# Reading a Dps Surface, One Swap at a Time

The target is Dps, a ferritin-like, iron-binding protein from Bacteroidota.

Target sequence: MKIQIGIANNHRQAIADQLIKILADENILYTKTKNAHWNVEGADCYGKHVFFETQYKQLDDIINSIAERIRSLGHVVPATLQSYLRLTHFTEQIEERHNGQAFITELLQDHESLILILCEYIMSCKDDLHDIATEHFITRLLEIHQKMAWLLRSHIIE

Starting binder sequence: MSKELEKYTEKEVKKIKKLIKKLKPDEQESYLGLLEAIADSQVDKKQVDRAFKRMERQVKKEIKK

Structure prediction before any mutation:
């Protein structure tokens, strides 16, 4: 199916490739946040349990919006766990520490690393791709992750 | 953020802001927002340095357009 949304076909593929990589990272982050939600122990575990639930629900909404944008560009969404693992910039740790500070610290590092990756992709939209709509879309993701990182960071001081 | 990273970050922000001011006015706000996002990130120096270098390169390229 050919889609005409004001973007050249070769630019549409490059934009889709960026969104697909973001999608993979978001799915891994979602899974890690669920791990934290299910397994957090220790002081204030109920509060952290609710906090992590709020964040993975935000990530679920983000994931859906990215997938829909990939589809709107005329591309099938790679949606297997294998594809996410192949494409992600994140690592997964099998760790028996279930304290909330360990979970918070790892998630915060992932969000802040993703923020820098999103900045790189926004600049790519400006330079080579000339896609203002996708630029605005990724900028919105950046702002959401900045807020999520801020809330994660607020838990470290305690 | 270490004092060394803060000092490095302030130096890079100052340098890149001067470059951003050479862009068309309607482009400046977006690039300043990205610069702020990079400067406010609390990742290690290697990642921050890479991000600043990429941004500097990108802004210089945009100036020549």
């Amino acid at each position: 199916m050919k889609i005409q949304i004001g973007i050249a076909n070769n630019h549409r593929q490059a934009i889709a490739d960026q969104l697909i990589k973001i999608l993979a990272d978001e799915n891994i982050l979602y899974t890690k946040t669920k791990n934290a939600h299910w397994n957090v122990e220790g002081a204030d575990c109920y509060g952290k349990h609710v906090f992590f639930e709020t964040q993975y629900k935000q990530l679920d909404d983000i994931i859906n919006s990215i997938a829909e944008r990939i589809r709107s560009l005329g591309h099938v969404v790679p949606a297997t766990l294998q594809s996410y693992l192949r494409l992600t910039h994140f690592t997964e740790q099998i760790e028996e520490r279930h304290n909330g500070q360990a979970f918070i610290t790892e998630l915060l590092q992932d969000h802040e690393s993703l923020i820098l990756i999103l900045c790189e992709y926004i600049m790519s939209c400006k330079d080579d791709l000339h896609d203002i709509a996708t630029e605005h879309f990724i900028t919105r993701l950046l702002e959401i992750h900045q807020k999520m990182a801020w809330l994660l960071r607020s838990h470290i001081i305690e | 953020m270490s004092k060394e990273l803060e000092k490095y970050t302030e130096k890079e922000v100052k340098k890149i802001k001067k470059l951003i001011k050479k862009l068309k006015p309607d482009e400046q706000e977006s690039y300043l927002g990205l610069l702020e996002a990079i400067a406010d990130s609390q990742v290690d120096k290697k990642q921050v340095d890479r991000a600043f270098k990429r941004m500097e390169r990108q802004v210089k390229k945009e100036i020549k357009k």

Nothing here was measured at the bench: the structures are computed models, and every statement about binding is a computational prediction.

1. The first mutant carries Q58S. Position 58 is in the binder's third helix, where the glutamine lies against the target's M123 and D127. What Q58S does, basically, is boost binding by a wide margin, according to the prediction. The new serine still touches M123 and now hydrogen-bonds to D127. Elsewhere, the binder's Q47 gains a hydrogen bond to the backbone of S113 and contacts with S113 and L116, while K61 loses its salt bridge with D127. A likely reason is that a short polar side chain can satisfy D127 without taking up much room. S58 joins the baseline.

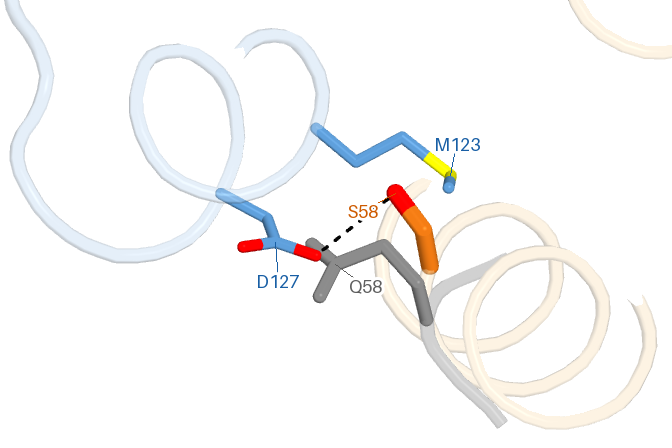
Q58S in close-up, with the old side chain in gray, the new one in orange and the target's M123 and D127 in blue. Only one of the repeated predictions is pictured each time, with dashes for its possible hydrogen bonds; the description keeps to bonds found in a majority of the models.

2. Next comes V43L, in the loop between the binder's second and third helices. The valine sits against the target's E112, S113 and L116. The V43L variant looks like a far worse binder than the baseline, as the model sees it. Leucine keeps E112 and L116 but gives up S113. Nearby, I38 loses C119, S41 loses L116, and Q47 loses its hydrogen bond to the backbone of S113. The probable problem is size: leucine is bulkier than valine, and its neighbors seem to pay for it. V43 stays.

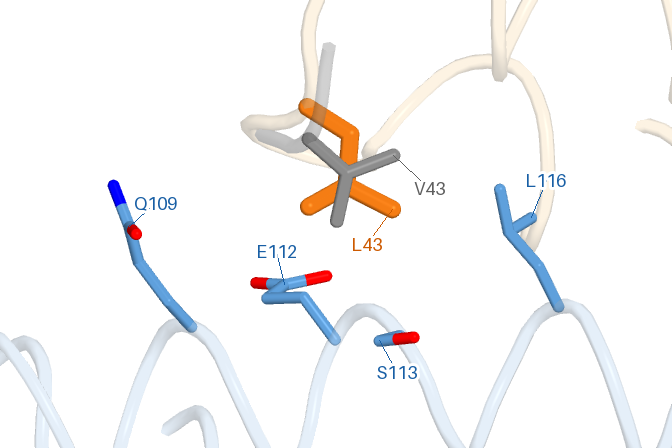
V43L in close-up, with the target's Q109, E112, S113 and L116.

3. I38L is a swap between two greasy side chains of equal size, differing only in where they branch. I38 is in the second helix and rests on the target's L116 and C119. Scored the I38L variant; predicted verdict: detrimental, by a clear margin. The leucine touches the same two residues, and the binder's K65 even picks up a hydrogen bond to the target's H130. The contacts therefore don't explain the loss. Isoleucine remains in the baseline.

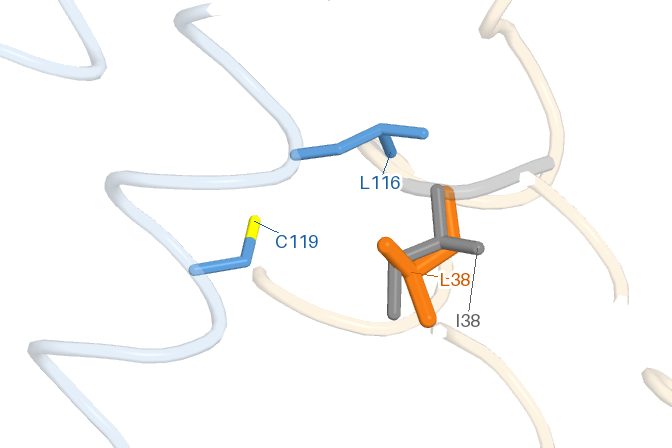
I38L in close-up, with the target's L116 and C119.

4. D40Y replaces a small acid near the end of the second helix with a large aromatic. The aspartate is at the fringe of the interface, making only slight contact with the target's E112. Judged against the baseline, the D40Y variant's predicted hold on the target is neither firmer nor looser. Tyrosine has the same marginal contact with E112 and nothing more. The likely reading is that the side chain here points at too little of the target for its size or charge to matter much. The baseline keeps D40.

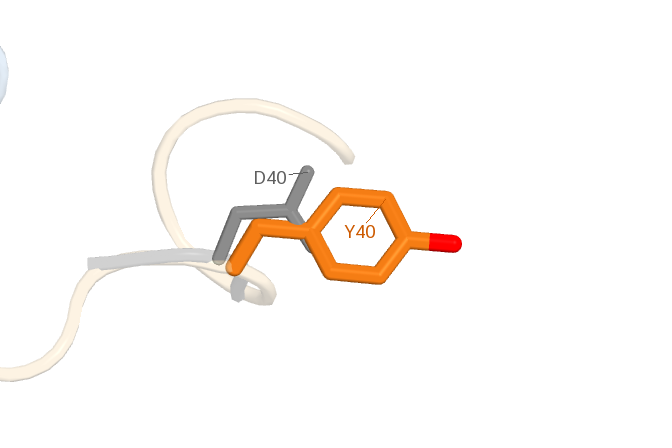
D40Y in close-up, with no target residue near enough to be drawn.

5. S41F puts a big aromatic ring in the loop, where a small serine rests against the target's L116. Evaluated S41F. This binder is predicted to bind much more weakly than the baseline. The phenylalanine actually touches more of the target, reaching E112 and S113 as well as L116. But the binder's V43 loses its own contacts with E112 and S113. It seems the bulky ring takes over space its neighbor was using, so the extra contact is no net gain. S41 stays.

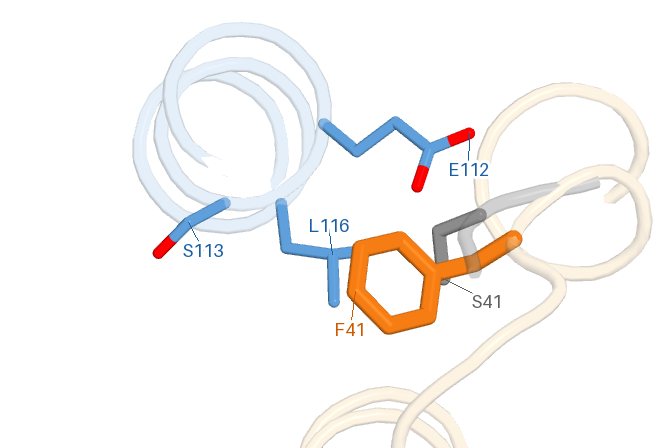
S41F in close-up, with the target's E112, S113 and L116.

6. This mutant combines Y31L + K61H. Y31, in the second helix, lies against the target's K126. K61, in the third, touches D127 and hydrogen-bonds to its backbone. What Y31L + K61H does, basically, is reduce binding severely, or so the model predicts. Neither new side chain can be placed reliably against the target, so there are no new contacts to interpret. The pair removes an aromatic ring and a long, positively charged chain that faced an acid, and either loss could plausibly hurt. Since the swaps were made together, the blame can't be divided. Both original residues stay.

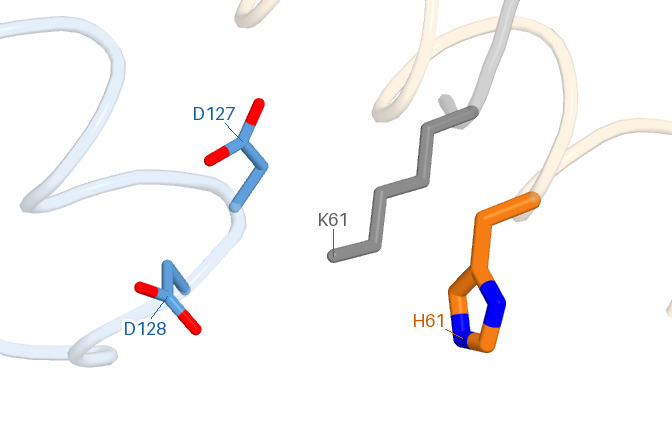
K61H from the Y31L + K61H mutant, laid onto the earlier design's pose, with the target's D127 and D128.

7. I38F returns to the second-helix isoleucine that rests on the target's L116 and C119, this time with an aromatic ring. The I38F variant looks like a much worse binder than the baseline in the prediction. The model doesn't settle on a trustworthy position for the phenylalanine, so its contacts can't be read. One cautious inference is that the ring is too large for the space isoleucine fills. The baseline still has I38.

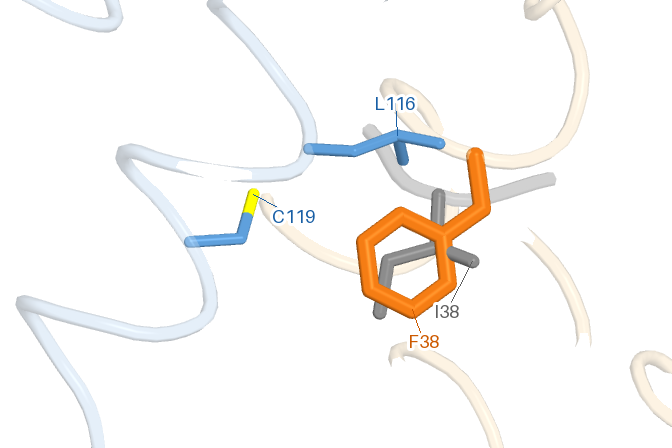
I38F in close-up, with the target's L116 and C119.

8. R50D + S58Y changes two positions on the third helix. R50 touches the target's E120 and forms a salt bridge with it; S58 touches M123 and hydrogen-bonds to D127. Scored the R50D + S58Y variant; predicted verdict: clearly detrimental. D50 has no lasting contact with the target. Y58 reaches M123, S124 and D127, but without the serine's hydrogen bond. Y31 and L34 gain contacts with M123, and Y31 also hydrogen-bonds to D127, while V43 and Q47 lose their hold on S113. Swapping a positive charge for a negative one opposite E120 is an obvious suspect, though the two swaps can't be separated here. Neither is kept.

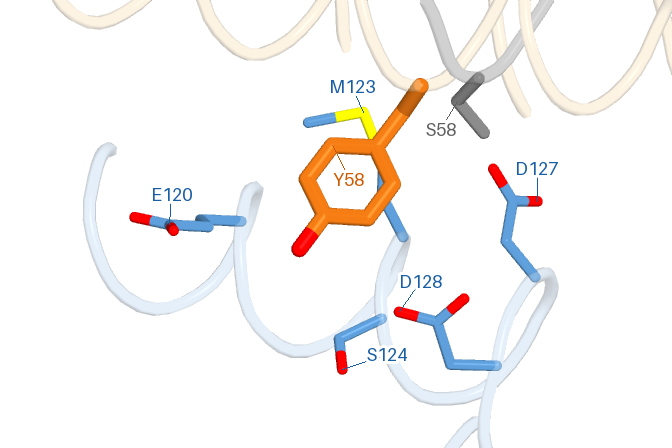
S58Y from the R50D + S58Y mutant in close-up, with the target's E120, M123, S124, D127 and D128.

9. L34F + V48F adds two aromatic rings. L34, in the second helix, nestles against the target's C119 and I122; V48, in the third, only grazes L116. Judged against the baseline, the L34F + V48F variant's predicted hold on the target is far looser. F34 shifts to I122, M123 and L142, leaving C119, and F48 has no lasting contact. S30 and Y31 lose K126, I38 loses L116, and the binder's E62 ends up near D127, acid facing acid. Added bulk probably disturbs the packing, but which ring does more harm is unknown. L34 and V48 both stay.

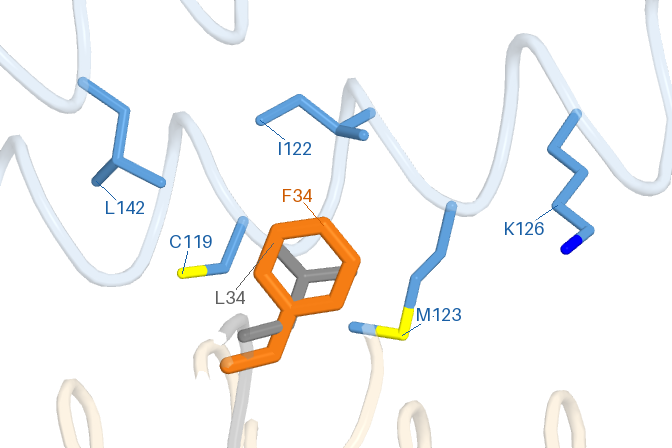
L34F from the L34F + V48F mutant in close-up, with the target's C119, I122, M123, K126 and L142.

10. A51E puts an acid in the middle of the third helix. The alanine there makes light contact with the target's L116, E120 and M123. Evaluated A51E. This binder is predicted to bind far more weakly than the baseline. The glutamate does touch L116, but it also sits close to the target's E120. Two negative charges side by side repel, which is the likeliest reason for the drop. A51 stays.

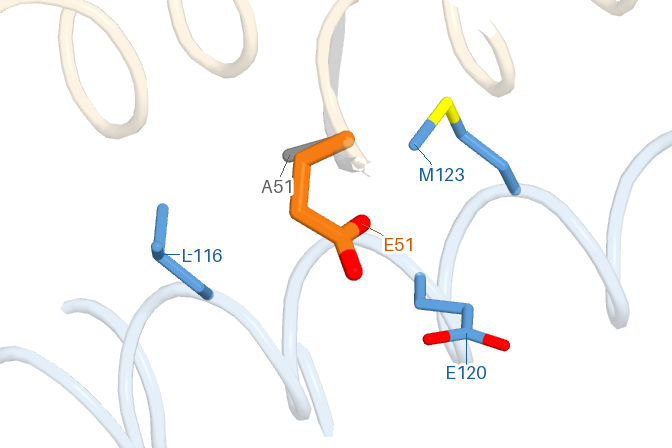
A51E in close-up, with the target's L116, E120 and M123.

11. S58A tests the serine by trimming away its hydroxyl. In the baseline, S58 touches the target's M123 and hydrogen-bonds to D127. What S58A does, basically, is reduce predicted binding by a clear margin. Alanine keeps M123 but can't make the hydrogen bond, and Q47 loses its contacts with S113 and L116, including the hydrogen bond to the backbone of S113. As alanine is also small, the result suggests that position 58 needs polarity as well as a modest size. The serine is retained.

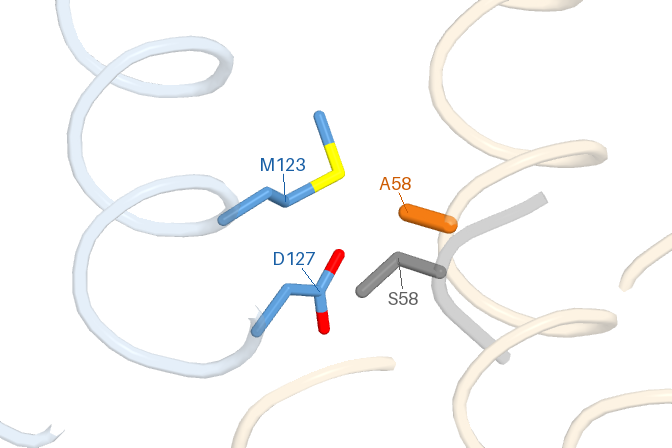
S58A in close-up, with the target's M123 and D127.

12. Q42R swaps a neutral loop residue for a positively charged one. Q42 lies at the edge of the interface, with only a glancing contact with the target's E112. The Q42R variant looks like a clearly better binder than the baseline, at least by prediction. Yet the arginine's contact with E112 is just as slight, so the contacts don't account for the gain. A positive charge in the neighborhood of an acid may help a little from a distance, but that is a guess. R42 joins S58 in the baseline.

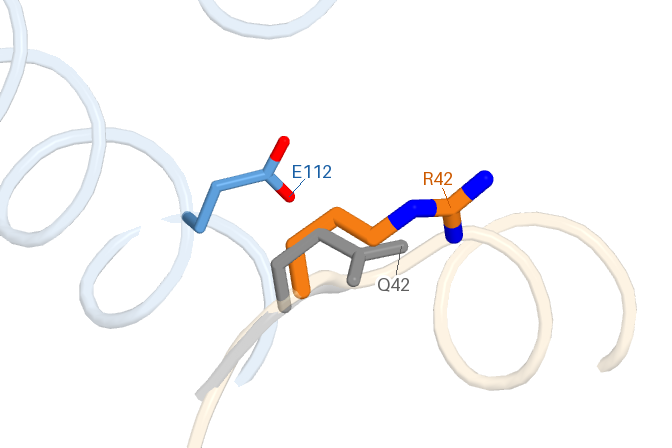
Q42R in close-up, with the target's E112.

13. S58Y now appears on its own, with R50 intact. The serine being replaced touches the target's M123 and hydrogen-bonds to D127. Scored the S58Y variant; predicted verdict: heavily detrimental. Tyrosine touches M123, S124 and D127 and hydrogen-bonds to D128. L34 gains M123, but R54 swings from M123 and D127 to a salt bridge with E120, and V43 loses S113. The large ring probably crowds out neighbors that were already well placed. It also shows that this swap needs no help from R50D to do harm. S58 stays.

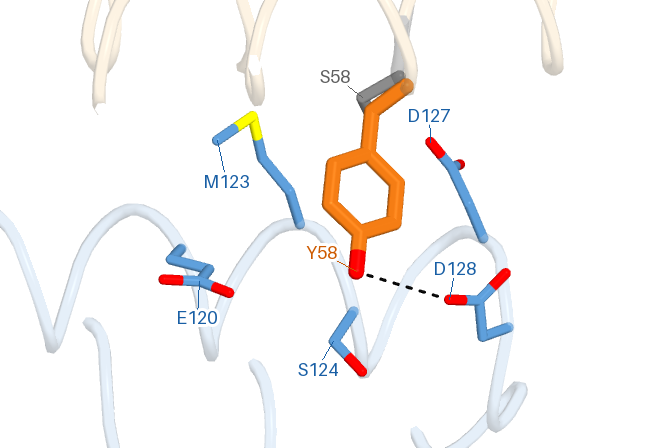
S58Y in close-up, with the target's E120, M123, S124, D127 and D128.

14. E12Q + S58E pairs a first-helix swap with another test of position 58. E12 has no lasting contact with the target, while S58 has M123 and its hydrogen bond to D127. Judged against the baseline, the E12Q + S58E variant's predicted hold on the target is much looser. Q12 still touches nothing. E58 keeps M123 but puts its negative charge near D127, as does E62. K61 and K65 form salt bridges with D127, while R54 loses its own. Repulsion between acids at position 58 is the likely trouble, though E12Q wasn't tested alone. Neither swap is kept.

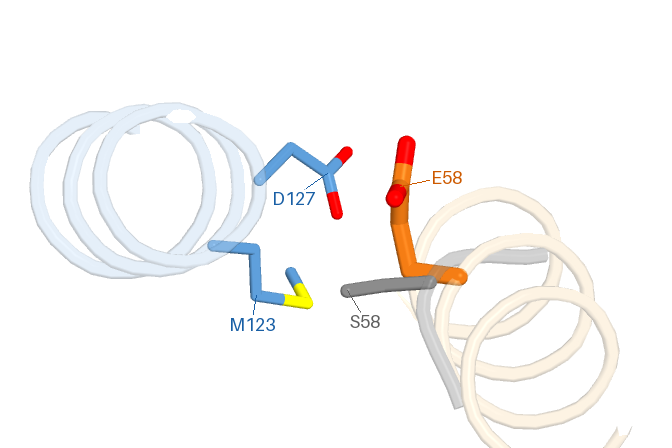
S58E from the E12Q + S58E mutant in close-up, with the target's M123 and D127.

15. A37G removes a single methyl group from the second helix. A37 lightly touches the target's I115, L116, C119 and Q146. Evaluated A37G. This binder is predicted to bind much more weakly than the baseline. Glycine keeps only I115 and Q146. R54 and K61 gain salt bridges with D128, but S30 loses its hydrogen bond to K126 and V43 loses L116. Glycine makes helices more flexible, so a less steady helix may matter here as much as the missing methyl. A37 stays.

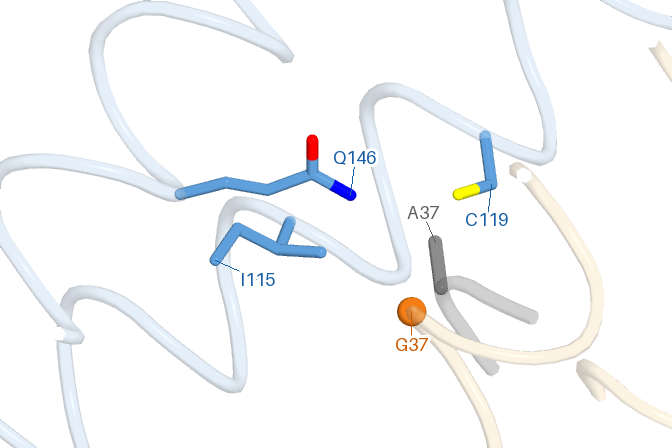
A37G in close-up, with the target's I115, C119 and Q146.

16. R54W trades a charged third-helix residue for the largest aromatic. R54 rests on the target's M123 and forms a salt bridge with D127. What R54W does, basically, is cut predicted binding drastically. The tryptophan turns to E120, touching it and forming a hydrogen bond. K61 gains a salt bridge with D128 but loses its hydrogen bond to the backbone of D127, and E62 moves near D127. Losing a positive charge beside these acids is the likely cost. R54 remains.

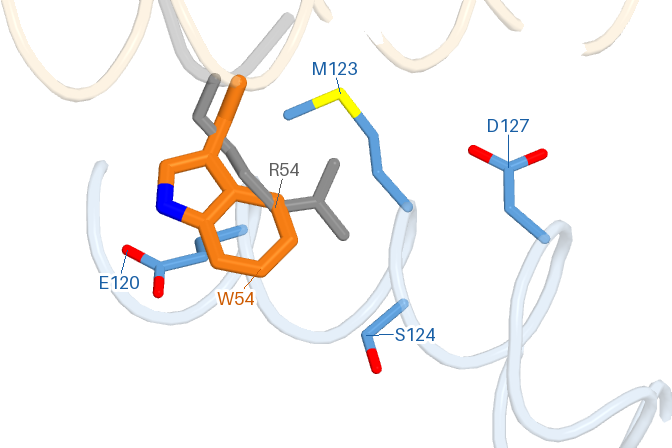
R54W in close-up, with the target's E120, M123, S124 and D127.

17. V43P + M55L joins a loop swap to a third-helix one. V43 touches the target's E112, S113 and L116; M55 touches M123. The V43P + M55L variant looks like a clearly better binder than the baseline, in the model's estimate. Both new residues keep the contacts of the old ones. L34 gains M123, A37 gains L142, and D40's backbone hydrogen-bonds to R153, while S30 loses K126. Proline is rigid, which may steady the loop, but the pair was never split, so the credit is shared. P43 and L55 both enter the baseline.

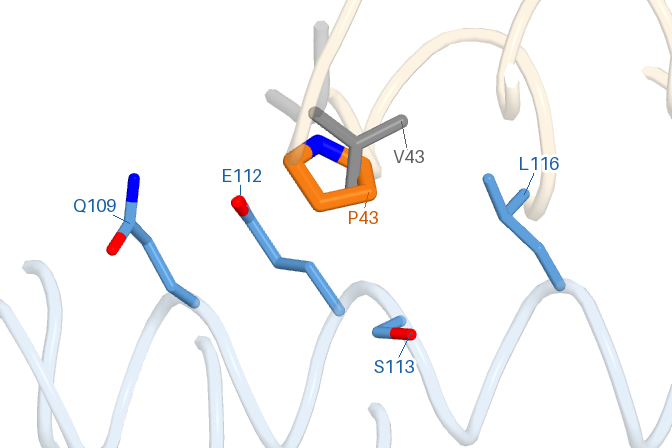
V43P from the V43P + M55L mutant in close-up, with the target's Q109, E112, S113 and L116.

18. Q47R changes a third-helix glutamine that hydrogen-bonds to the target's S113, including its backbone, and touches L116. Scored the Q47R variant; predicted verdict: detrimental, by a clear margin. Arginine keeps a hydrogen bond to S113 but loses the one to its backbone and the contact with L116. S30 regains K126, while D40's backbone loses R153 and R50 loses its salt bridge with E120. The longer, charged side chain seems a poorer match for S113 than the neutral glutamine. Q47 stays.

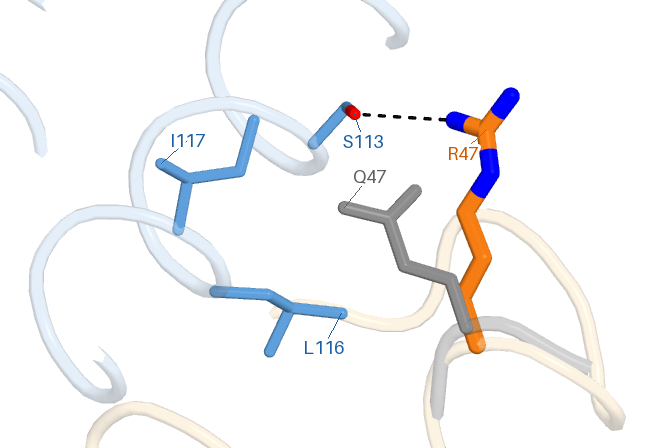
Q47R in close-up, with the target's S113, L116 and I117.

19. E62Q neutralizes an acid on the third helix that has no lasting contact with the target. Judged against the baseline, the E62Q variant's predicted hold on the target is neither firmer nor looser. Glutamine makes no lasting contact either, and S30 regains its hydrogen bond to K126 without visible benefit. A side chain that doesn't engage the target probably has little to offer through this change. E62 stays.

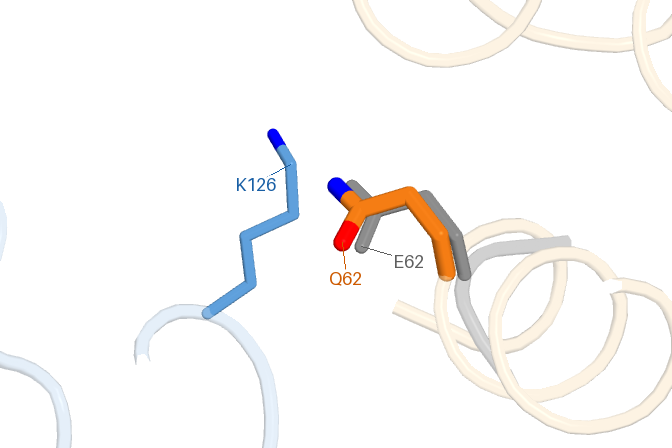
E62Q in close-up, with the target's K126.

The overall best is therefore the starting design with Q58S, Q42R, V43P and M55L, predicted to bind far better than the start.

Final binder sequence: MSKELEKYTEKEVKKIKKLIKKLKPDEQESYLGLLEAIADSRPDKKQVDRAFKRLERSVKKEIKK

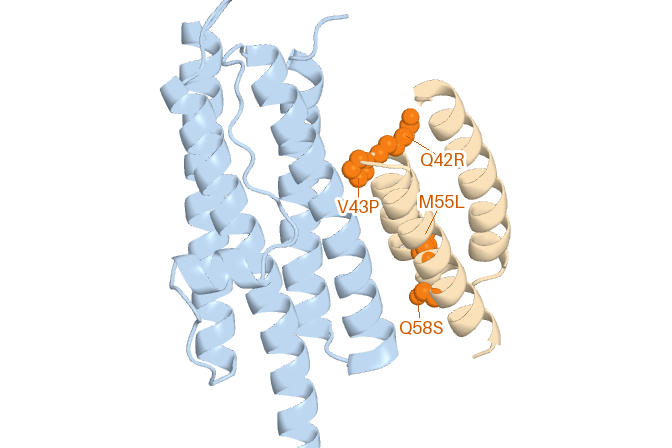
The whole final complex, with the target in pale blue, the binder in pale orange and the side chains that differ from the start as orange spheres.

What does this target want from a binder? The predictions favor a greasy, closely fitted core flanked by well-placed polar and positive groups.

In the core, the binder's I38 and L34 meet the target's L116, C119, I122 and M123. Isoleucine beats both leucine and phenylalanine at 38; L34 is less certain, since its only replacement came with a second swap. Small residues matter too: alanine is favored over glycine at 37 and over glutamate at 51. In the loop, serine at 41 beats phenylalanine, and position 43 accepts valine or proline but not the bulkier leucine.

Around E120, D127 and D128, the target is acidic. R54 is favored there over tryptophan, and R50 and K61 make sensible partners, though their replacements were tested only in pairs. Position 58 is the clearest lesson: serine, small and polar, outdoes glutamine, alanine and tyrosine, and glutamate also fails in its paired test. At 47, neutral glutamine suits S113 better than arginine does. Arginine at 42 helps for reasons the contacts don't show, while 40 and 62 tolerated the one change each received.

The things to avoid are added acids facing the target's acids, and large rings pushed into the packed center. More contact isn't always better: several bulky swaps touch more of the target and are still predicted to bind worse, often as neighboring residues lose their places.